Redesigning a four-helix minibinder against a DUF4265 domain protein

The target is a DUF4265 domain-containing protein from Micromonosporaceae, and the sequence used here may be one domain of it: MTEPTYVVHSEPAGWPAPLRKAYVSVEHKLPGHVEELWLSDLGEGLARIVCVPFWTDGLARHDVVALDPAGGPIRVHERSGHRVLRVLFTPTAPTGLTEALVPVAEFDGIPHEHWGDRFIVFDIAPSTDPQGLVYSLDKLKAEGHLFWEWGD

The binder is an 89-residue helical minibinder, which begins as: SIKEEIREAIKKAEKGAPEEPEKLRRIIERAIELGKELVDSVEDDDKETGNDILILAEMLLQAIDNNDVELMEDALLAANMLYKAMFGQ

Modelled complex:
């Protein structure tokens, strides 16, 4: 089989319909995989990213991208200042750790998305201080419960 | 150097993971040896890298032994995160 496996996001609510999709290869991370990003059309060949990218580097929610009329790759037009914080739990992480981490982030107004059972991305707005979350992630990483990175 | 050997091991694991499980096991065993050397380093960054390698290696072996596709995907993603931390910008 040579058809790609799609990394998909649930369709975001609260944006003018219809949303469109962009496809970005993540072959360098997962062979045969392509990430499907949701975009809200801004007109004049521009669109806003309206999901929190899982594996596509250098893109974040609310970034404005330029669409290629010929169907080529999207290009960053204007950075939103949002950053993506990626967290991957190890199999030995304590049960319920995901459920404990999400409310802490939500108290600070930090949105998130899940991919599979062990992976979370956090959407860090430019006005948000992520220091408390990063401190918690560093402690959990030192205990062998997760890996984490910035997505940019 | 140890870091250069790890770089090559990760690249080989990414290319060979689906088709050559015995070759992948050999790569993982080499990475464990290198990770153990890093854990013994006096440099805190090397110790952290060594621990990350050992955790990753266990994920990969568990994925292979249990034929666990989701864990294999998680392990490959973790390998990418570690590669970026060590060698990327």
């Amino acid at each position: 089989m040579t058809e790609p496996t799609y990394v998909v996001h649930s369709e975001p609510a609260g944006w003018p319909a219809p949303l469109r999709k962009a496809y970005v290869s993540v072959e360098h991370k997962l062979p045969g995989h392509v990430e499907e990003l949701w975009l809200s059309d801004l007109g004049e060949g521009l669109a806003r990213i309206v999901c929190v990218p899982f594996w596509t580097d250098g893109l974040a929610r609310h970034d404005v991208v330029a669409l290629d009329p010929a169907g080529g790759p999207i290009r960053v037009h204007e950075r939103s200042g949002h950053r993506v914080l990626r967290v991957l739990f190890t199999p030995t992480a304590p049960t319920g750790l995901t459920e404990a981490l999400v409310p802490v982030a939500e108290f600070d107004g930090i949105p998130h998305e899940h991919w599979g059972d062990r992976f979370i991305v956090f959407d860090i707005a430019p006005s948000t201080d992520p220091q408390g979350l990063v401190y918690s992630l560093d402690k959990l990483k030192a205990e062998g419960h997760l890996f984490w990175e910035w997505g940019d | 150097s140890i870091k250069e050997e790890i770089r090559e091991a990760i690249k080989k694991a990414e290319k060979g993971a689906p088709e050559e499980p015995e070759k992948l096991r050999r790569i993982i065993e080499r990475a464990i040896e290198l990770g153990k050397e890093l854990v013994d380093s006096v440099e805190d960054d090397d110790k952290e890298t060594g621990n990350d390698i050992l955790i990753l290696a266990e994920m990969l072996l568990q994925a292979i032994d249990n034929n666990d596709v989701e864990l294999m995907e998680d392990a490959l993603l973790a390998a990418n995160m570690l590669y970026k931390a060590m060698f990327g910008q």

The site on the target is greasy at its centre and charged around the edge. Trp55, Leu88, Trp115, Phe119, Phe147 and Trp148 supply the nonpolar surface, with Leu30, Pro31 and Pro91 on nearby loops. Around them lie the basic residues Lys29, Arg86, Arg118 and Lys141 and the acidic residues Asp57, Asp117 and Glu149. In the starting model, binder helices 3 and 4 cover most of this surface. Every structure and every verdict on binding below is a computed inference; nothing has been measured. Each candidate is built from the running best and compared with it.

The first candidate makes three changes: leucine in place of Glu48 on helix 3, and methionine in place of Asp74 and arginine in place of Lys84 on helix 4. Glu48 forms a salt bridge with target Lys141. Asp74 pairs with Arg118 and packs against Leu88, while Lys84 forms salt bridges with Asp57 and Glu149. Predicted binding is about level with the starting design, which stays the running best. Leu48 has no steady partner, but Met74 packs on Leu88, Trp115 and Arg118, and Arg84 keeps both salt bridges and adds a hydrogen bond to the backbone of Trp150. The new contacts may offset the lost charge pairs.

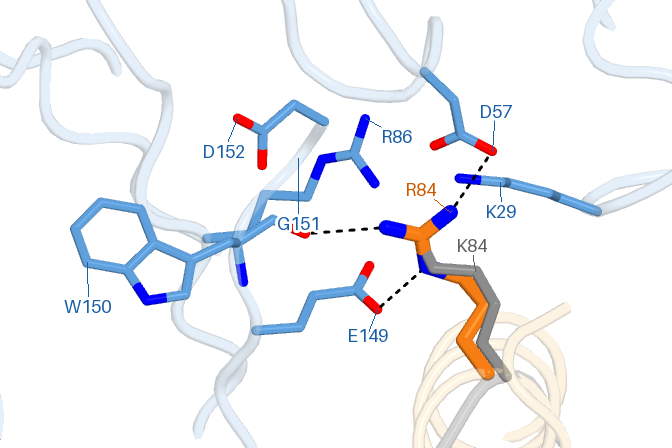
Arginine (orange) in place of binder Lys84 (gray), with target residues including Asp57, Arg86, Glu149 and Trp150 in blue. The close-ups each come from a single predicted structure, whose polar contacts are dashed; only those that persist from model to model count as bonds in the text.

Next come leucine in place of Ile55, phenylalanine in place of Leu71 and histidine in place of Leu76. Ile55, on helix 3, packs on target Thr90, Gly144 and Phe147. On helix 4, Leu71 rests on Pro91 and Leu76 on Leu30. The candidate is predicted to impair binding severely and is dropped. The model no longer places the binder reliably, so there are no new contacts to interpret. All three changes alter side chains that pack on the target, and nothing here separates their effects.

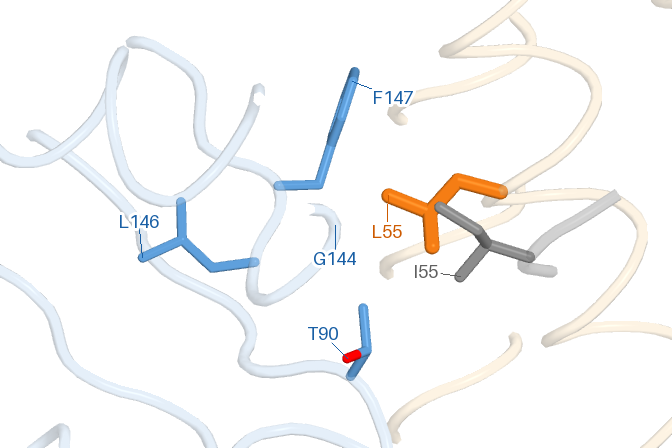
Leucine in place of binder Ile55, near target Thr90, Gly144, Leu146 and Phe147.

Another candidate puts isoleucine in place of Glu48, serine in place of Met81 and tyrosine in place of Lys84. Glu48 and Lys84 make the salt bridges already described. Met81, on helix 4, spreads over target Arg86, Leu88, Phe147 and Glu149. This is a much poorer predicted binder, again without a dependable placement, and the running best is unchanged. A likely contributor is serine at 81, which is too small and polar to replace methionine's nonpolar contact, though the other two changes may share the blame.

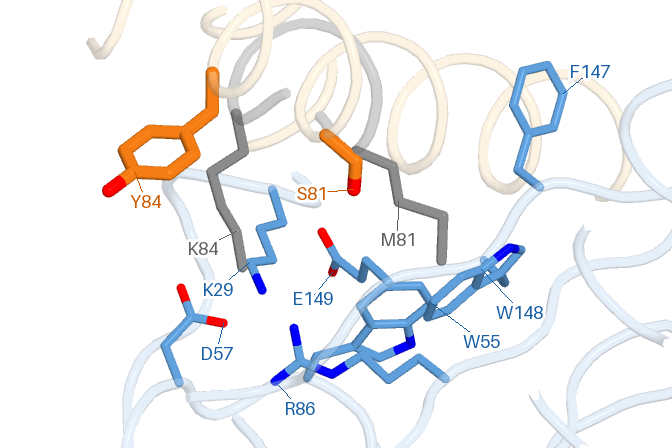
Serine in place of binder Met81 and tyrosine in place of Lys84, laid onto the earlier design's pose, with target Trp55, Arg86, Phe147 and Glu149 among the residues drawn.

Helix 4 is changed at two positions in the following candidate: tryptophan in place of Asp74, which contacts Leu88 and Arg118, and arginine in place of Met81, with its broad nonpolar contact. The modelled interface deteriorates drastically, and the pair is set aside. No trustworthy pose remains to show where the new side chains go. Arginine would bring positive charge close to the target's Arg86, a plausible source of trouble, but the effect of Trp74 cannot be separated from it.

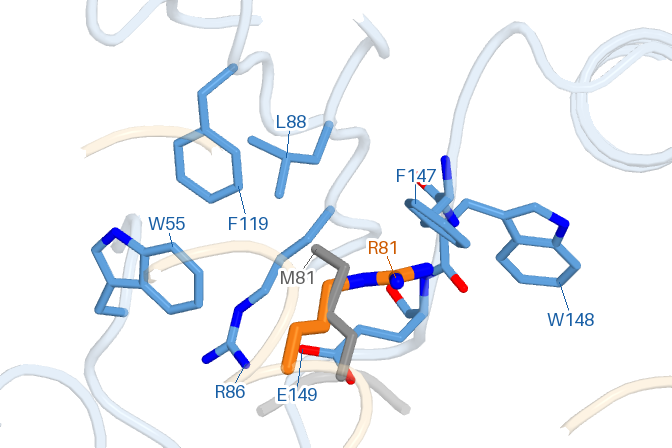
Arginine in place of binder Met81, with target Trp55, Arg86, Leu88, Phe147 and Glu149 among the residues drawn.

The next pair is isoleucine in place of Leu56 on helix 3 and tyrosine in place of Glu73 on helix 4. Leu56 only grazes target Phe147, and Glu73 packs on Leu30. The candidate is predicted to improve binding, and both changes are carried forward in a new running best. Ile56 now packs properly on Phe147, while Tyr73 keeps Leu30 and reaches His33. The added nonpolar and aromatic contact probably helps, though the two contributions are not separated.

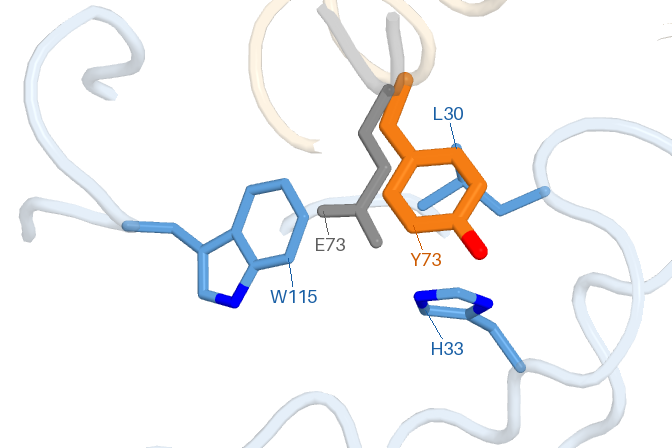
Tyrosine in place of binder Glu73, near target Leu30, His33 and Trp115.

From this new base, a candidate combines valine in place of Ile55, serine in place of Leu77 and tyrosine in place of Ala78. Ile55 and Ala78 both pack on target Phe147, and Leu77 packs on Leu30 and Trp55. Predicted binding collapses, and the running best stands. The binder has no settled position in the model. Tyrosine is far bulkier than alanine and may not fit against Phe147, but the loss of nonpolar bulk at 55 and 77 could matter as well.

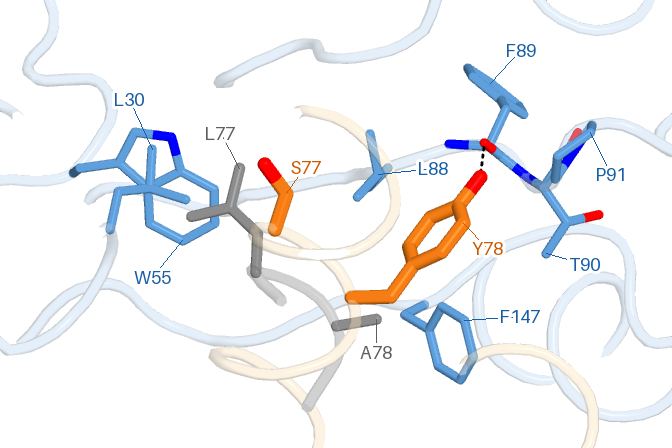
Tyrosine in place of binder Ala78 and serine in place of Leu77, with target Leu30, Trp55, Leu88 and Phe147 among the residues drawn.

Lysine in place of Pro18, on helix 1, is then paired with tyrosine in place of Asn80, on helix 4. Pro18 has no steady target contact, and Asn80 packs on Lys29. This is a poorer predicted binder, and neither change is kept. Yet Lys18 packs on target Pro31, Tyr80 touches both His28 and Lys29, and the binder's unchanged Lys84 gains a hydrogen bond to the backbone of Trp150. The contacts do not account for the loss.

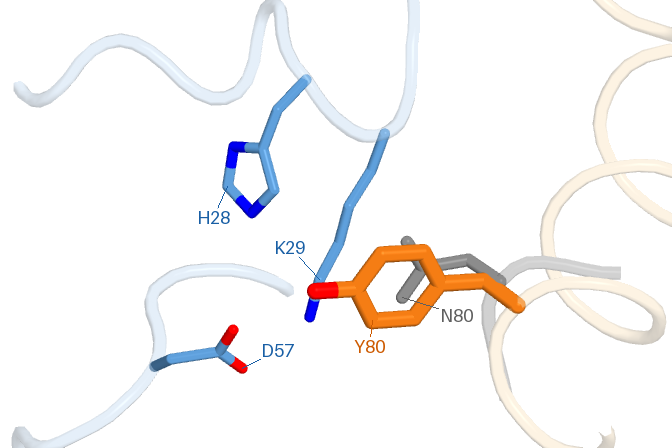
Tyrosine in place of binder Asn80, near target His28, Lys29 and Asp57.

Two acidic positions on helix 4 change in the following candidate: tyrosine in place of Glu70, which sits near the like-charged Asp117, and glutamate in place of Asp74, with its packing on Leu88 and salt bridge to Arg118. The computed result is close to a tie, so the running best does not move. The pose shifts. Tyr70 packs on Leu30, His33 and Trp115 and hydrogen-bonds to His33, and Glu74 preserves both of Asp74's contacts. Meanwhile Tyr73 gives up His33 for Pro31, and Asn80 loses Lys29. Gains and losses may roughly cancel.

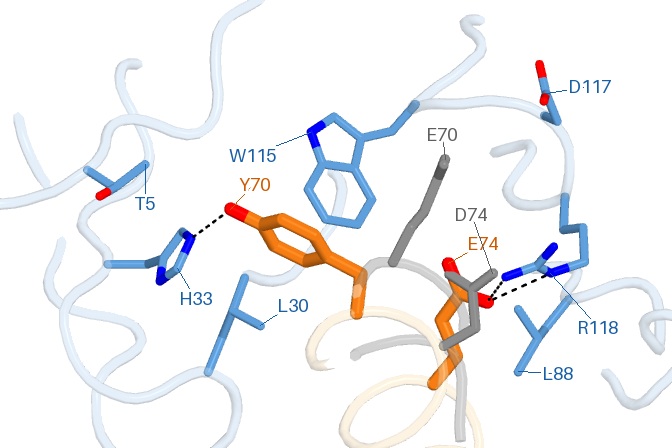
Tyrosine in place of binder Glu70 and glutamate in place of Asp74, with target Leu30, His33, Trp115 and Arg118 among the residues drawn.

A bulkier set follows: phenylalanine in place of Asp74, glutamine in place of Leu76 and tryptophan in place of Met81. In the running best, Asp74 still holds Leu88 and Arg118, Leu76 just reaches Lys29, and Met81 packs on Trp55, Phe147 and Glu149. The candidate is predicted to impair binding heavily and is rejected. This time the pose is resolved, and it looks rich: Phe74 covers Trp55, Leu88, Trp115 and Arg118, while Trp81 touches six target residues and hydrogen-bonds to Glu149. Gln76 finds no steady partner. More contact plainly does not mean better predicted binding here, and the contacts give no clear reason for the drop.

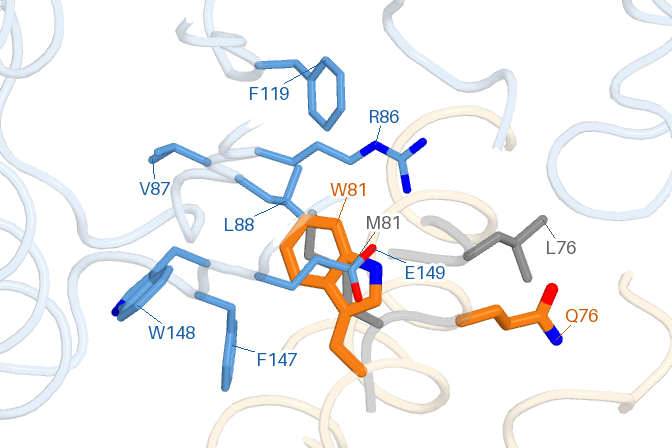
Tryptophan in place of binder Met81 and glutamine in place of Leu76, with target Arg86, Phe119, Phe147 and Glu149 among the residues drawn.

Valine in place of Ile55 returns, now with phenylalanine in place of Ala78. Both original residues pack on target Phe147. The modelled interface deteriorates sharply, and the running best is retained. As with tyrosine at 78, no reliable placement emerges. The small alanine may leave room that a large aromatic ring does not, but valine accompanies the change both times, so position 78 is not isolated.

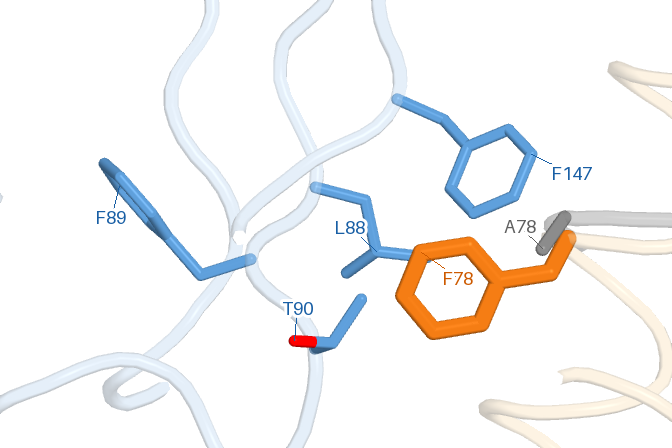
Phenylalanine in place of binder Ala78, near target Leu88, Phe89, Thr90 and Phe147.

The next candidate carries methionine in place of Glu48, glutamine in place of Tyr73 and histidine in place of Lys84. These replace the salt bridge to Lys141, the packing on Leu30 and His33, and the salt bridges to Asp57 and Glu149. Binding is predicted to be weaker, and the changes go no further. Met48 has no steady contact. Gln73 still packs on Leu30 and hydrogen-bonds to His33, but His84 keeps only a hydrogen bond to Glu149. Histidine is usually mostly uncharged near neutral pH, so lost charge pairing at 84 may contribute.

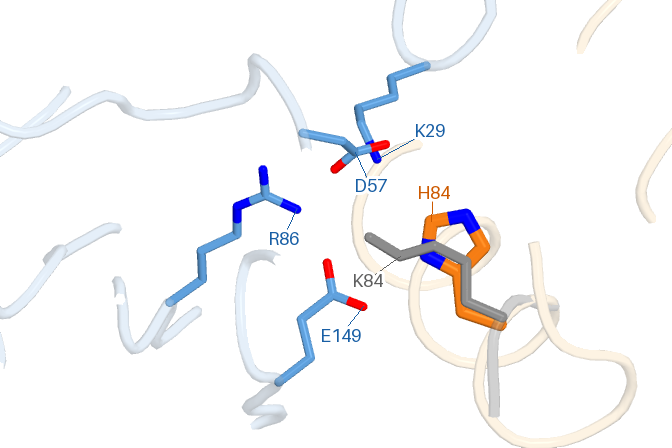
Histidine in place of binder Lys84, near target Lys29, Asp57, Arg86 and Glu149.

Two alanines come next, in place of Ser41 on helix 2 and Ile56 on helix 3. Ser41 has no steady target contact, whereas Ile56 packs on Phe147. The result is a poorer predicted binder, and the running best holds. Ala41 is as silent as the serine was, and Ala56 scarcely reaches Phe147. The smaller side chain at 56 is the likelier cause, although the two changes are not tested apart.

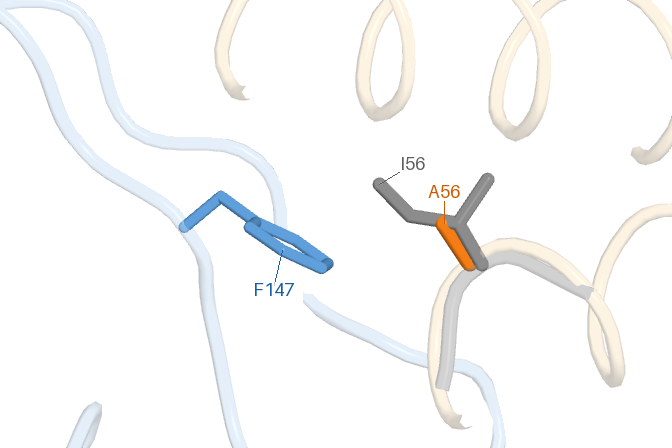
Alanine in place of binder Ile56, near target Phe147.

Threonine in place of Glu14, tryptophan in place of Asp52 and lysine in place of Leu71 make up another candidate. Glu14, on helix 1, lightly brushes His28 and Pro31. Asp52, on helix 3, forms a salt bridge with Lys141 and packs on Phe147, and Leu71 packs on Pro91. Predicted binding falls a long way, and all three changes are discarded. Thr14 packs on Lys29 and Trp52 covers Lys141, Gly144, Leu146 and Phe147, but the salt bridge is gone and Lys71 touches nothing steadily. Those two losses may outweigh the added packing.

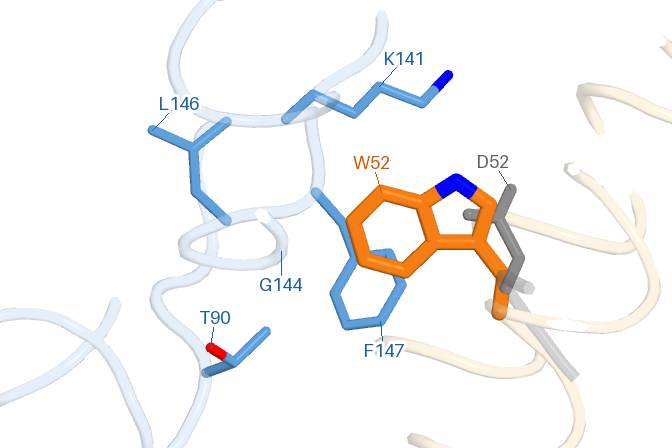
Tryptophan in place of binder Asp52, near target Thr90, Lys141, Gly144, Leu146 and Phe147.

The same two sites are then tried with tyrosine in place of Asp52 and glutamine in place of Leu71, again replacing the Lys141 salt bridge and the Pro91 packing. The candidate is a far poorer predicted binder and is not adopted. Tyr52 packs on Lys141 and Phe147 and hydrogen-bonds to the backbone of Lys141 and Leu146, while Gln71 only skims Pro91 and Arg118. Once more the charge pair and the nonpolar contact with Pro91 suffer together, so either loss, or both, could be responsible.

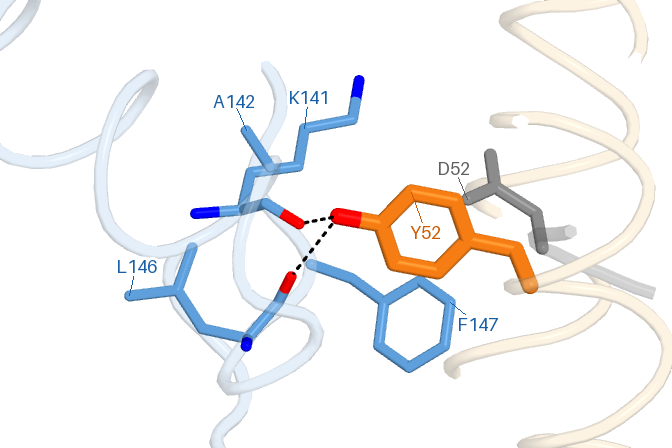
Tyrosine in place of binder Asp52, near target Lys141, Ala142, Leu146 and Phe147.

Proline in place of Glu48 is next paired with valine in place of Tyr73. Glu48 contributes its salt bridge to Lys141, and Tyr73 packs on Leu30 and His33. The computed difference is negligible, and the running best stays put. Pro48 makes no steady contact, whereas Val73 packs on Leu30, Trp55 and Trp115. Valine's nonpolar contact may make up for what the tyrosine and glutamate provided.

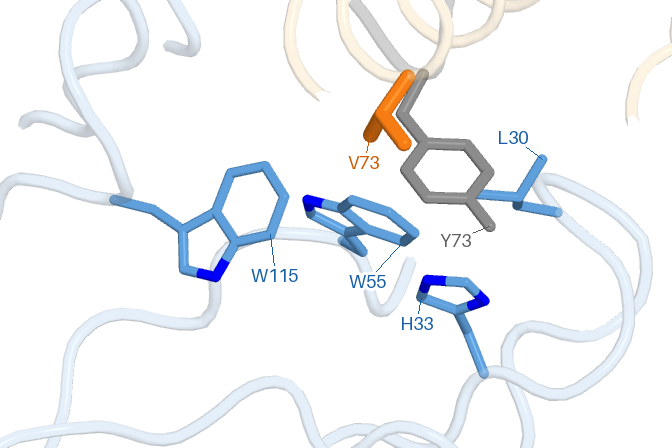
Valine in place of binder Tyr73, near target Leu30, His33, Trp55 and Trp115.

Lysine in place of Glu20, in a loop, joins isoleucine in place of Gly35 on helix 2 and alanine in place of Leu77 on helix 4. Neither Glu20 nor Gly35 has a steady target contact, while Leu77 packs on Leu30 and Trp55. The modelled interface improves, and all three changes are carried forward. Lys20 and Ile35 still make no steady contact, and Ala77 keeps only Trp55. Elsewhere, Lys23 hydrogen-bonds to Thr5 and to the backbone of Glu3, and Arg26 forms a salt bridge with Glu27. The Glu48 salt bridge, Tyr73's packing on Leu30 and Asn80's packing on Lys29 disappear. The new polar contacts from helix 2 may explain the gain, but no single change can be credited.

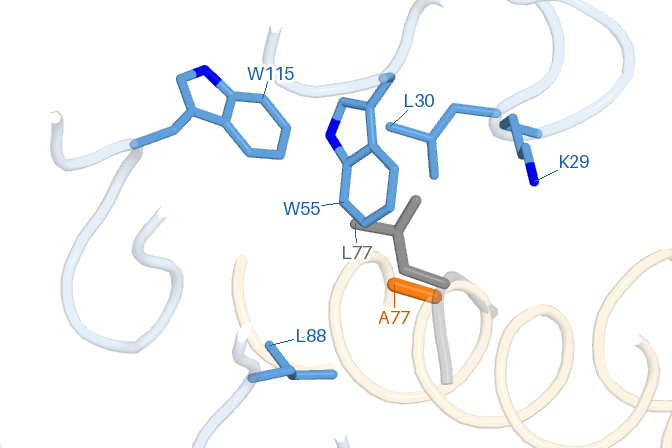
Alanine in place of binder Leu77, near target Lys29, Leu30, Trp55, Leu88 and Trp115.

This last candidate is the overall best, a better predicted binder than the starting design, and it differs from it by Lys20, Ile35, Ile56, Tyr73 and Ala77: SIKEEIREAIKKAEKGAPEKPEKLRRIIERAIELIKELVDSVEDDDKETGNDILIIAEMLLQAIDNNDVELMYDALAAANMLYKAMFGQ

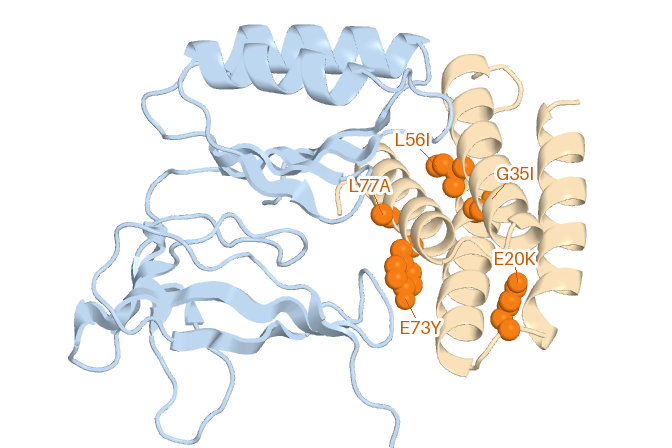
The whole final complex, with the target in pale blue, the binder in pale orange and the side chains that differ from the start as orange spheres.

Taken together, the predictions favor a binder that sets fitted nonpolar side chains against the target's centre and places charges at its edge. On helix 3, Ile55 and Ile56 pack on Phe147. Alanine at 56 appears too small, and leucine or valine at 55 occurs only in failing combinations. On helix 4, Met81 is the broadest contact, and serine, arginine and tryptophan all accompany large predicted losses. Ala78 looks best left small, and Leu71 best left nonpolar against Pro91, though neither is tested alone.

For charge, the predictions favor Asp52 facing Lys141 and a lysine or arginine at 84 facing Asp57 and Glu149. The evidence at 52 is tangled with changes at 71. Glu48 seems dispensable, since its salt bridge is absent from the best design. Position 74 tolerates glutamate or methionine, while its large aromatic replacements appear only alongside changes at 81. Position 73 accepts tyrosine or valine, and 77 can shrink to alanine. Helix 2 can add polar contacts through Lys23 and Arg26. What to avoid is swapping a fitted side chain for a bulky aromatic simply to gain contact: at 52 and 81, larger modelled contact surfaces still come with much poorer predicted binding.